Target, a DUF2442 domain-containing protein from Bifidobacterium (possibly just one domain of it): MWVTDAVALDGSHVALRFSDGHCGVLDMSPYMDDGVFKRLRDPNVFKTARAGVSTVEWDNGTIDVAPETAYAQAVPFGA

Starting binder, a nanobody (VHH) of 122 residues: QVQLQESGGGLVQAGGSLRLSCAASGSISDFYPKGWYRQAPGKEREFVATIFDDGSTFYADSVKGRFTISRDNAKNTVYLQMNSLKPEDTAVYYCAVIRMSSRDIDDEKYYWGQGTQVTVSS

In silico complex, binder last:
């Protein structure tokens, strides 16, 4: 499973489409205290969200999330 | 060229309800998520709700349980049912189409409507 499309909704949420056609929203705020993800607190960095090769990435690929993590954490699988 | 037109805004007392509509003109893919944002005076535009092509929905915490997004693909129209309205819901409400399938980083990711005013009096 991989991310085919991504777009920032606001400063902490990104809408994702996956290779199975499913869409969801990933809340990045729980991760923003950790390492490289601290840079996502800057709205100018967060808005650069896009689909990379297999997952969502920011800042031209210097920040990304494992695709299995994005798939597992994206809402609305639980409606 | 895509154009979005919101309607259904107005003045309502706290606790009341309104239903917003967003009609799209031009070529819009049913594939794209549709959503609602709002902007209060002096504040940045904030996310309200989105509906995806598979029918799944996502809401901002501030509106969960009170607002319901829905769509009618045959009419190319998106709706926002707003119940239990509060004065803090006062804002201009914007319809949005989210172009998730664009691969060009310079492409516009959003089509925006012109907005409809919602005013909730205490």
């Amino acid at each position: 499973m991989w991310v085919t499309d991504a777009v920032a909704l606001d400063g902490s949420h990104v809408a994702l489409r996956f290779s199975d056609g499913h869409c969801g929203v990933l809340d990045m705020s729980p991760y923003m205290d950790d390492g490289v993800f601290k840079r996502l607190r800057d709205p100018n960095v967060f808005k650069t969200a896009r689909a990379g090769v297999s997952t969502v990435e920011w800042d031209n690929g210097t920040i990304d999330v494992a695709p299995e993590t994005a798939y597992a954490q994206a809402v609305p699988f639980g409606a | 060229q895509v154009q979005l037109q919101e309607s259904g805004g107005g003045l309502v007392q706290a606790g009341g309800s309104l239903r917003l509509s967003c009609a799209a003109s031009g070529s819009i893919s049913d594939f794209y998520p549709k959503g609602w944002y709002r902007q209060a005076p002096g504040k940045e535009r904030e996310f309200v709700a989105t509906i995806f092509d598979d029918g799944s929905t996502f809401y901002a915490d501030s509106v969960k349980g009170r607002f319901t997004i829905s769509r009618d693909n045959a009419k190319n129209t998106v709706y926002l049912q707003m119940n239990s309205l509060k004065p803090e819901d006062t804002a201009v409400y914007y319809c949005a189409v989210i172009r998730m399938s664009s691969r060009d980083i310079d492409d516009e990711k959003y089509y925006w409507g012109q907005g409809t005013q919602v005013t909730v009096s205490s």

The site centers on target strands that carry D5, V7, A15, R17, C23 and V25, with L9 in an adjoining loop. In the starting design, CDR3 residues I98, M100 and Y110 gather around target V7, while CDR2 residues F52 and F58 both lie against target V25. F31 in CDR1 meets target R17, and framework residues Y37 and F47 reach target L9.

Residues are numbered sequentially along each chain, without an antibody numbering scheme. Each step mutates the running best and is compared with it. All structures, and all judgments of whether binding rises, falls or holds, are computed rather than measured.

## Step 1: D54→Y

The D54→Y variant is predicted to bind more weakly than the running best. D54 sits in CDR2 and only grazes target H22 and C23. With tyrosine there, the model cannot place the binder with confidence, so there are no new contacts to interpret. The mutation removes a negative charge and adds a bulky ring, and either could be the problem. D54 stays.

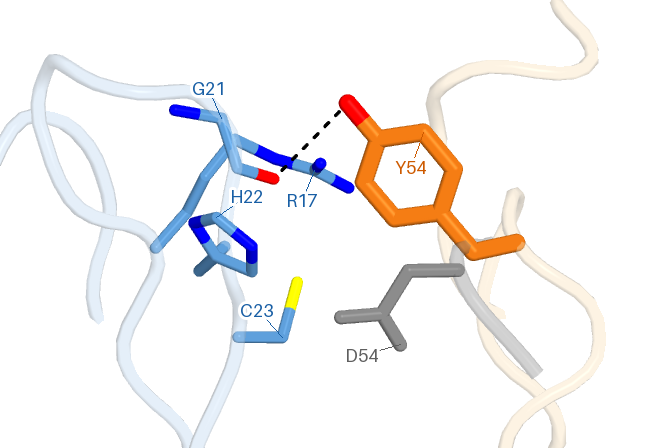
D54→Y near target R17, G21, H22 and C23, with the old side chain in gray, the new one in orange and target residues in blue. In every panel, a dashed line is a polar contact in that particular model; only those that persist from model to model count as bonds in the text.

## Step 2: D54→V

What D54→V does, in the prediction, is reduce binding. The light contact with target H22 and C23 again gives way to an uncertain binding geometry. Valine is close to aspartate in size, so bulk alone is unlikely to account for both results. The position may need aspartate's polarity or charge, and the mutation is dropped.

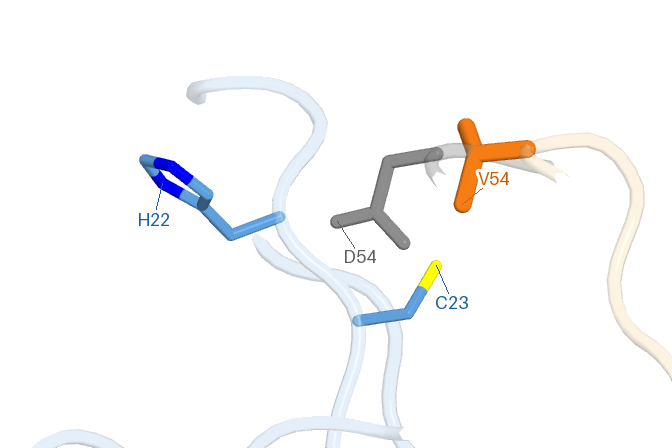
D54→V with target H22 and C23.

## Step 3: M100→W

If we introduce M100→W, we can expect tighter binding. In CDR3, methionine lies against target D5, V7, A15 and L16. Tryptophan keeps all of these and extends to target A6, R17 and C23. Its broad, rigid ring probably covers this stretch of strands more fully than a slender, flexible methionine can.

Elsewhere, binder T50 comes to rest on target L9, while binder F31 stops packing against target R17. The variant becomes the running best.

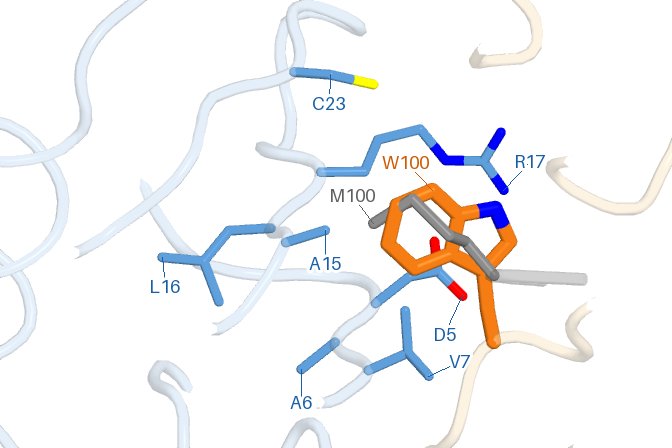
M100→W among target D5, A6, V7, A15, L16, R17 and C23.

## Step 4: F52→R

Modeling suggests that, upon F52→R, the binder loses much of its affinity for the target. The CDR2 phenylalanine rests on target A15, C23, V25 and F77, a nonpolar group. The arginine variant has no reliable placement. A likely reason is that burying a charge here costs it its water without supplying an acidic partner. F52 is retained.

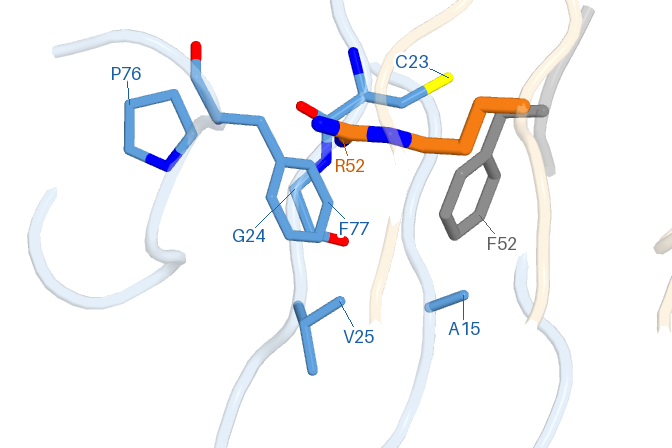
F52→R, with the variant laid onto the earlier design's pose, beside target A15, C23, G24, V25, P76 and F77.

## Step 5: W100→K

The W100→K variant is expected to show far weaker binding than the running best. Tryptophan spans target D5 to V7, A15 to R17, and C23, whereas lysine leaves the model unsure how the binder sits. Lysine could in principle pair with target D5, but it gives up the flat ring and brings a positive charge toward nonpolar residues and target R17. It is not carried forward.

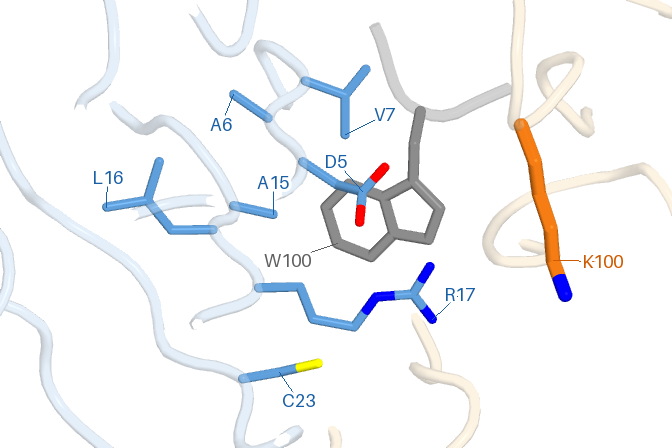
W100→K, with the variant overlaid on the earlier pose, among target D5, A6, V7, A15, L16, R17 and C23.

## Step 6: W100→H

What W100→H does is sharply reduce predicted binding. The tryptophan's wide footprint is again replaced by a complex too uncertain to read. Histidine is aromatic, but it is smaller and more polar. Since methionine supports a defined interface and neither histidine nor lysine does, the main requirement seems to be nonpolar surface, of which tryptophan offers the most. W100 stays.

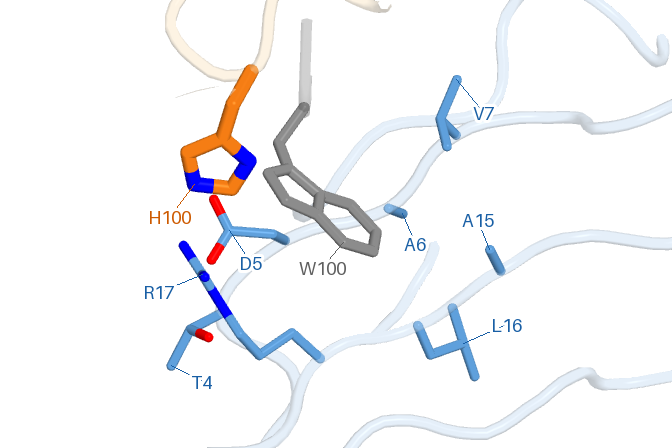
W100→H, with the variant overlaid on the earlier pose, near target T4, D5, A6, V7, A15, L16 and R17.

## Step 7: R103→W

With R103→W, the model shows much tighter binding. The CDR3 arginine only skims the target stretch from R50 to V53. Tryptophan packs against target R50, and its backbone forms hydrogen bonds with R50 and with the backbone of target A51. An aromatic ring is a good partner for an arginine side chain, so the mutation plausibly exchanges two neighboring positive charges for a favorable contact.

The effects reach beyond CDR3. Binder F31 now packs on target D5 and R17, and binder D54 on target H22, although binder T50 leaves target L9. This variant, carrying W100 and W103, is the new running best.

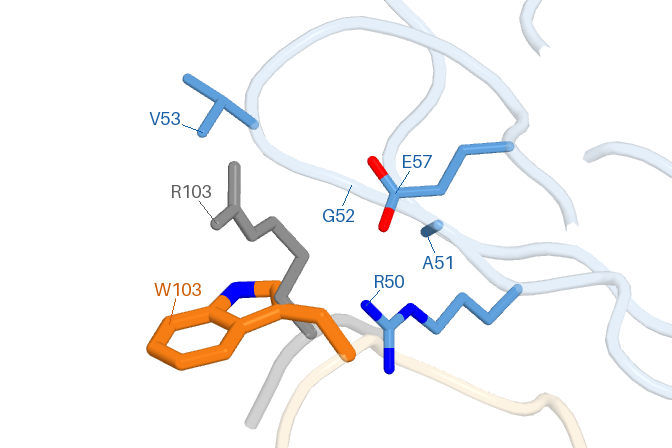
R103→W beside target R50, A51, G52, V53 and E57.

## Step 8: F52→L

Modeling suggests that, upon F52→L, the binder roughly retains its affinity. Phenylalanine touches target A15, C23 and V25, while leucine touches C23 and G24. Binder S56 also loses a hydrogen bond to the backbone of target C23, and binder W100 no longer packs on that residue.

These losses have little apparent cost. Set beside F52→R, the result suggests that nonpolar character matters more here than the ring itself. With no clear gain, F52 remains.

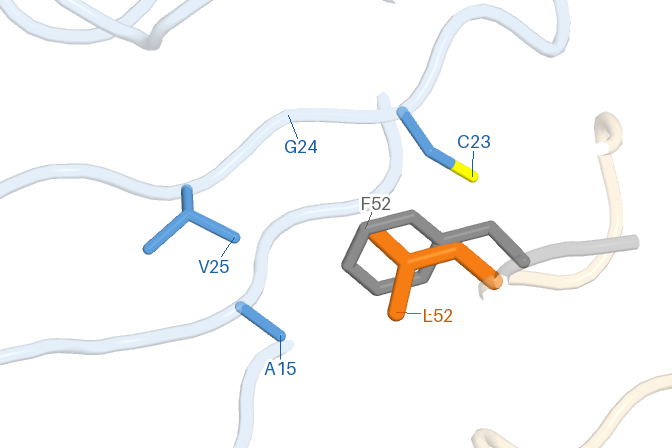
F52→L with target A15, C23, G24 and V25.

## Step 9: S101→E

The S101→E variant is predicted to bind less well than the running best. S101 lies in CDR3, where it makes backbone-to-backbone hydrogen bonds with target A6 and A51 and packs on target R50. Glutamate holds no consistent contact with the target, and the hydrogen bond from binder S56 to the target C23 backbone disappears too.

No stable salt bridge forms, even with R50 nearby. The longer, charged side chain may prevent the backbone from approaching closely enough to pair. Serine is kept.

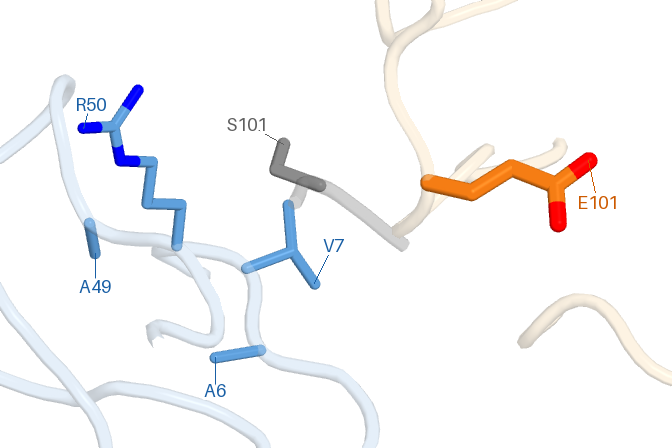
S101→E near target A6, V7, A49 and R50.

## Step 10: R99→L

What R99→L does, by the model's estimate, is leave binding about as it was. Both arginine and leucine make only marginal contact with target V7. Although this CDR3 position lies between I98 and W100, which both pack on the target, its own side chain seems to contribute little. The running best keeps R99.

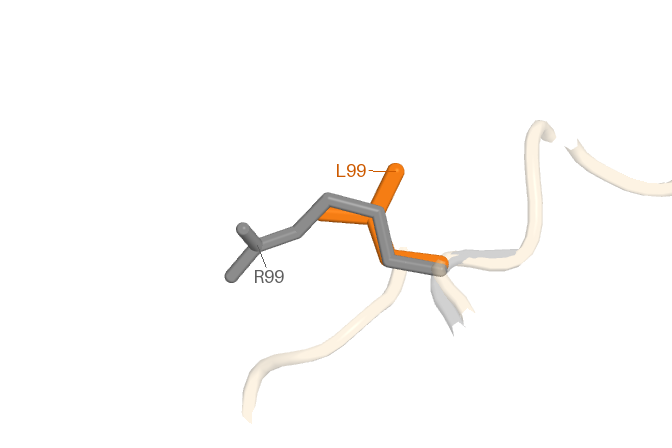
R99→L, with no target residue close enough to be drawn.

## Step 11: F58→Y

If we introduce F58→Y, the predicted result is tighter binding. This CDR2 ring rests on target H13, V25 and V75 both before and after, so the contacts do not explain the gain. Tyrosine preserves the aromatic packing and adds a hydroxyl, which might suit a partly exposed position, but no new hydrogen bond is seen. Y58 joins W100 and W103 in the running best.

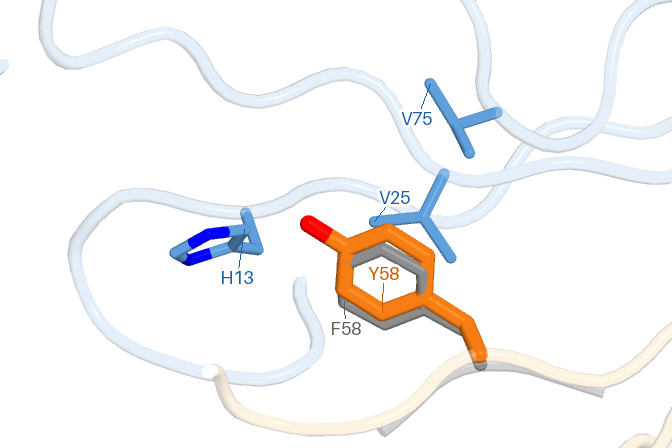
F58→Y against target H13, V25 and V75.

## Step 12: D54→I

Modeling suggests that, upon D54→I, the binder suffers a large loss of affinity. By now D54 is well engaged: it packs on target H22 and C23, and hydrogen-bonds to H22 and to the C23 backbone. Isoleucine has no side-chain group that can make those bonds, and it just brushes target G21 and C23. Binder S56 shifts from target P76 to F77, and binder Y110 loses its hydrogen bond to the target L9 backbone.

Tyrosine, valine and isoleucine all fare worse than aspartate, which suggests that this position favors a small polar side chain able to accept hydrogen bonds. D54 stays.

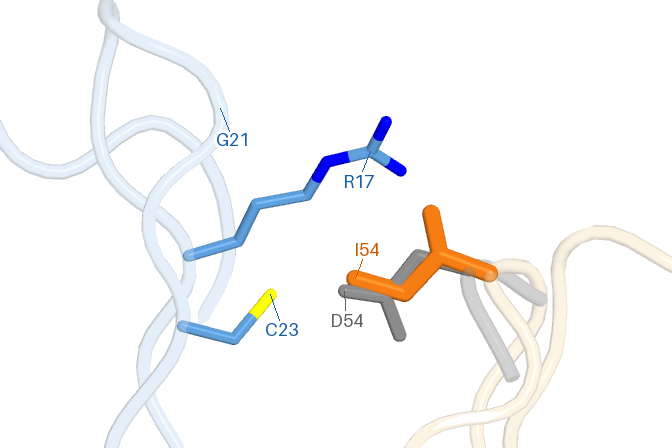
D54→I, with the old binder laid onto the new pose, near target R17, G21 and C23.

## Step 13: F31→R

The F31→R variant is expected to bind far more weakly than the running best. In CDR1, phenylalanine lies against target D5 and R17. Arginine instead places a positive charge close to R17, and repulsion is the likely source of the penalty.

Binder K109 gains a hydrogen bond to the target A49 backbone, but binder Y37 no longer packs on target L9, binder F52 leaves target G24, and binder D54 loses its hydrogen bond to target H22. The mutation is discarded.

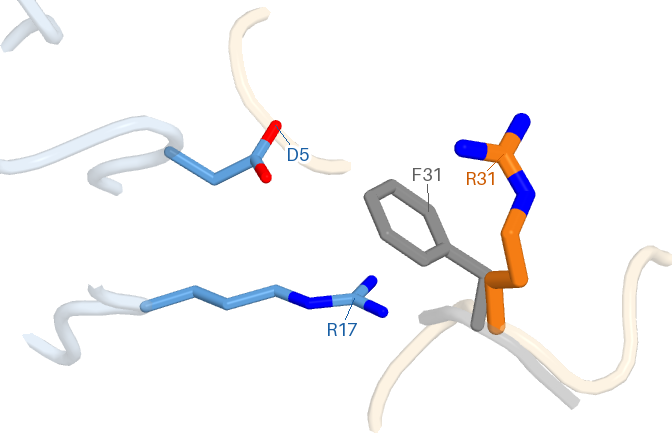
F31→R with target D5 and R17.

## Step 14: Y110→R

What Y110→R does, in the calculation, is greatly reduce binding. This CDR3 tyrosine hydrogen-bonds to the backbone of target A8 and L9, and arginine keeps only the bond to A8. The hydrogen bond from binder D54 to target H22 is also lost, as is the packing of binder S56 on target P76.

A rigid ring tipped with a hydroxyl, which can both donate and accept hydrogen bonds, probably suits this backbone better than a flexible, charged donor. Y110 is retained.

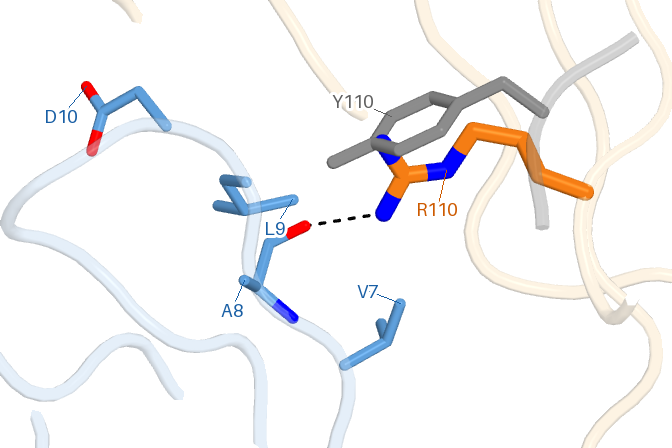
Y110→R beside target V7, A8, L9 and D10.

## Step 15: S102→Q

If we introduce S102→Q, we can expect binding to hold about steady. The CDR3 serine makes glancing contact with target R50, and glutamine only adds an equally faint touch on target D5. There appears to be room for a longer polar side chain, but nothing for it to grip. S102 remains.

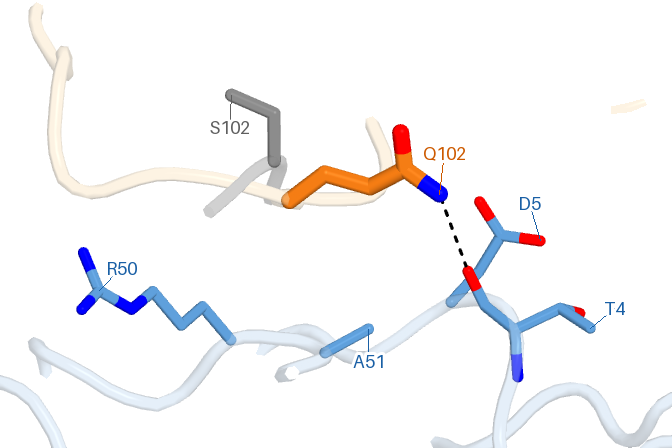
S102→Q near target T4, D5, R50 and A51.

## Step 16: I105→S

Modeling suggests that, upon I105→S, the binder keeps much the same affinity. The CDR3 isoleucine packs on target R50, while serine has no persistent target contact. The lost packing seems dispensable, perhaps because binder S101 and W103 also lie against R50. The running best is unchanged.

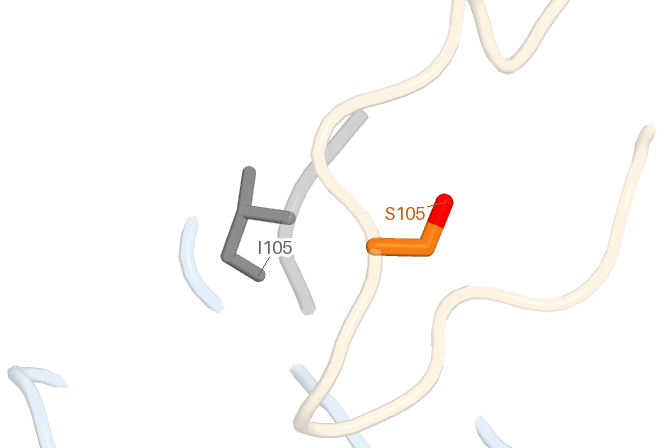
I105→S, with the old binder laid onto the new pose and no target residue close enough to be drawn.

## Step 17: R99→K

The R99→K variant is predicted to bind on par with the running best. Lysine, like arginine, hardly reaches target V7. Keeping the charge here makes no more difference than removing it with leucine, which fits a side chain largely outside the interface. R99 stays.

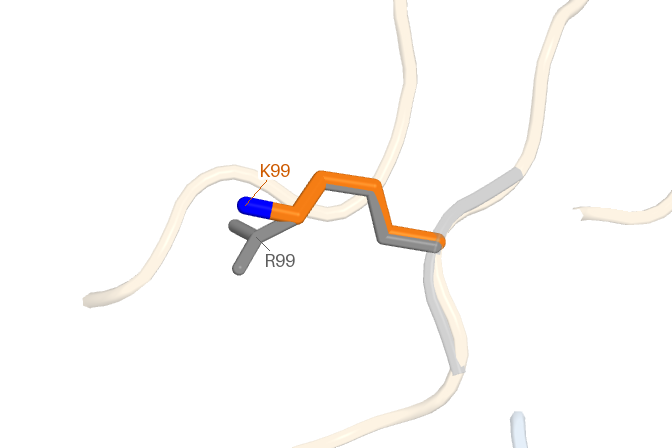
R99→K, with no target residue near enough to be shown.

## The resulting design

The best design overall comes from step 11 and carries F58→Y/M100→W/R103→W. Its interface is modeled with confidence, and it is predicted to bind far better than the starting nanobody.

Final sequence: QVQLQESGGGLVQAGGSLRLSCAASGSISDFYPKGWYRQAPGKEREFVATIFDDGSTYYADSVKGRFTISRDNAKNTVYLQMNSLKPEDTAVYYCAVIRWSSWDIDDEKYYWGQGTQVTVSS

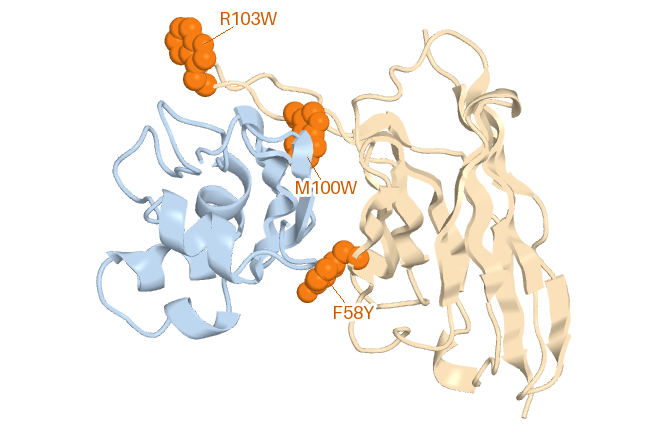
The whole final complex, with the target in pale blue, the binder in pale orange and the side chains that differ from the start as orange spheres.

## What this target wants from a binder

The predictions favor nonpolar side chains over the target's strands. Binder position 100 does best with tryptophan, spread across the patch around target V7 and A15. Position 52 accepts phenylalanine or leucine near target C23, and position 58 prefers tyrosine to phenylalanine against target H13, V25 and V75. Beside the target's arginines, aromatic rings are favored: F31 at R17 and W103 at R50.

Polar contacts, many of them to the target backbone, complete the modeled interface. The predictions favor aspartate at binder position 54 for target H22 and C23, serine at 101 where the backbone pairs with target A6, and tyrosine at 110 for the backbone of target A8 and L9. Binder D53 also forms a salt bridge with target R17, and binder Y37 and F47 lie on target L9, though none of these is tested by mutation.

The predictions argue against arginine at binder positions 31, 52, 103 and 110, lysine or histidine at 100, glutamate at 101, and tyrosine or branched nonpolar residues at 54. Positions 99, 102 and 105 tolerate the substitutions tried, with little change in predicted binding.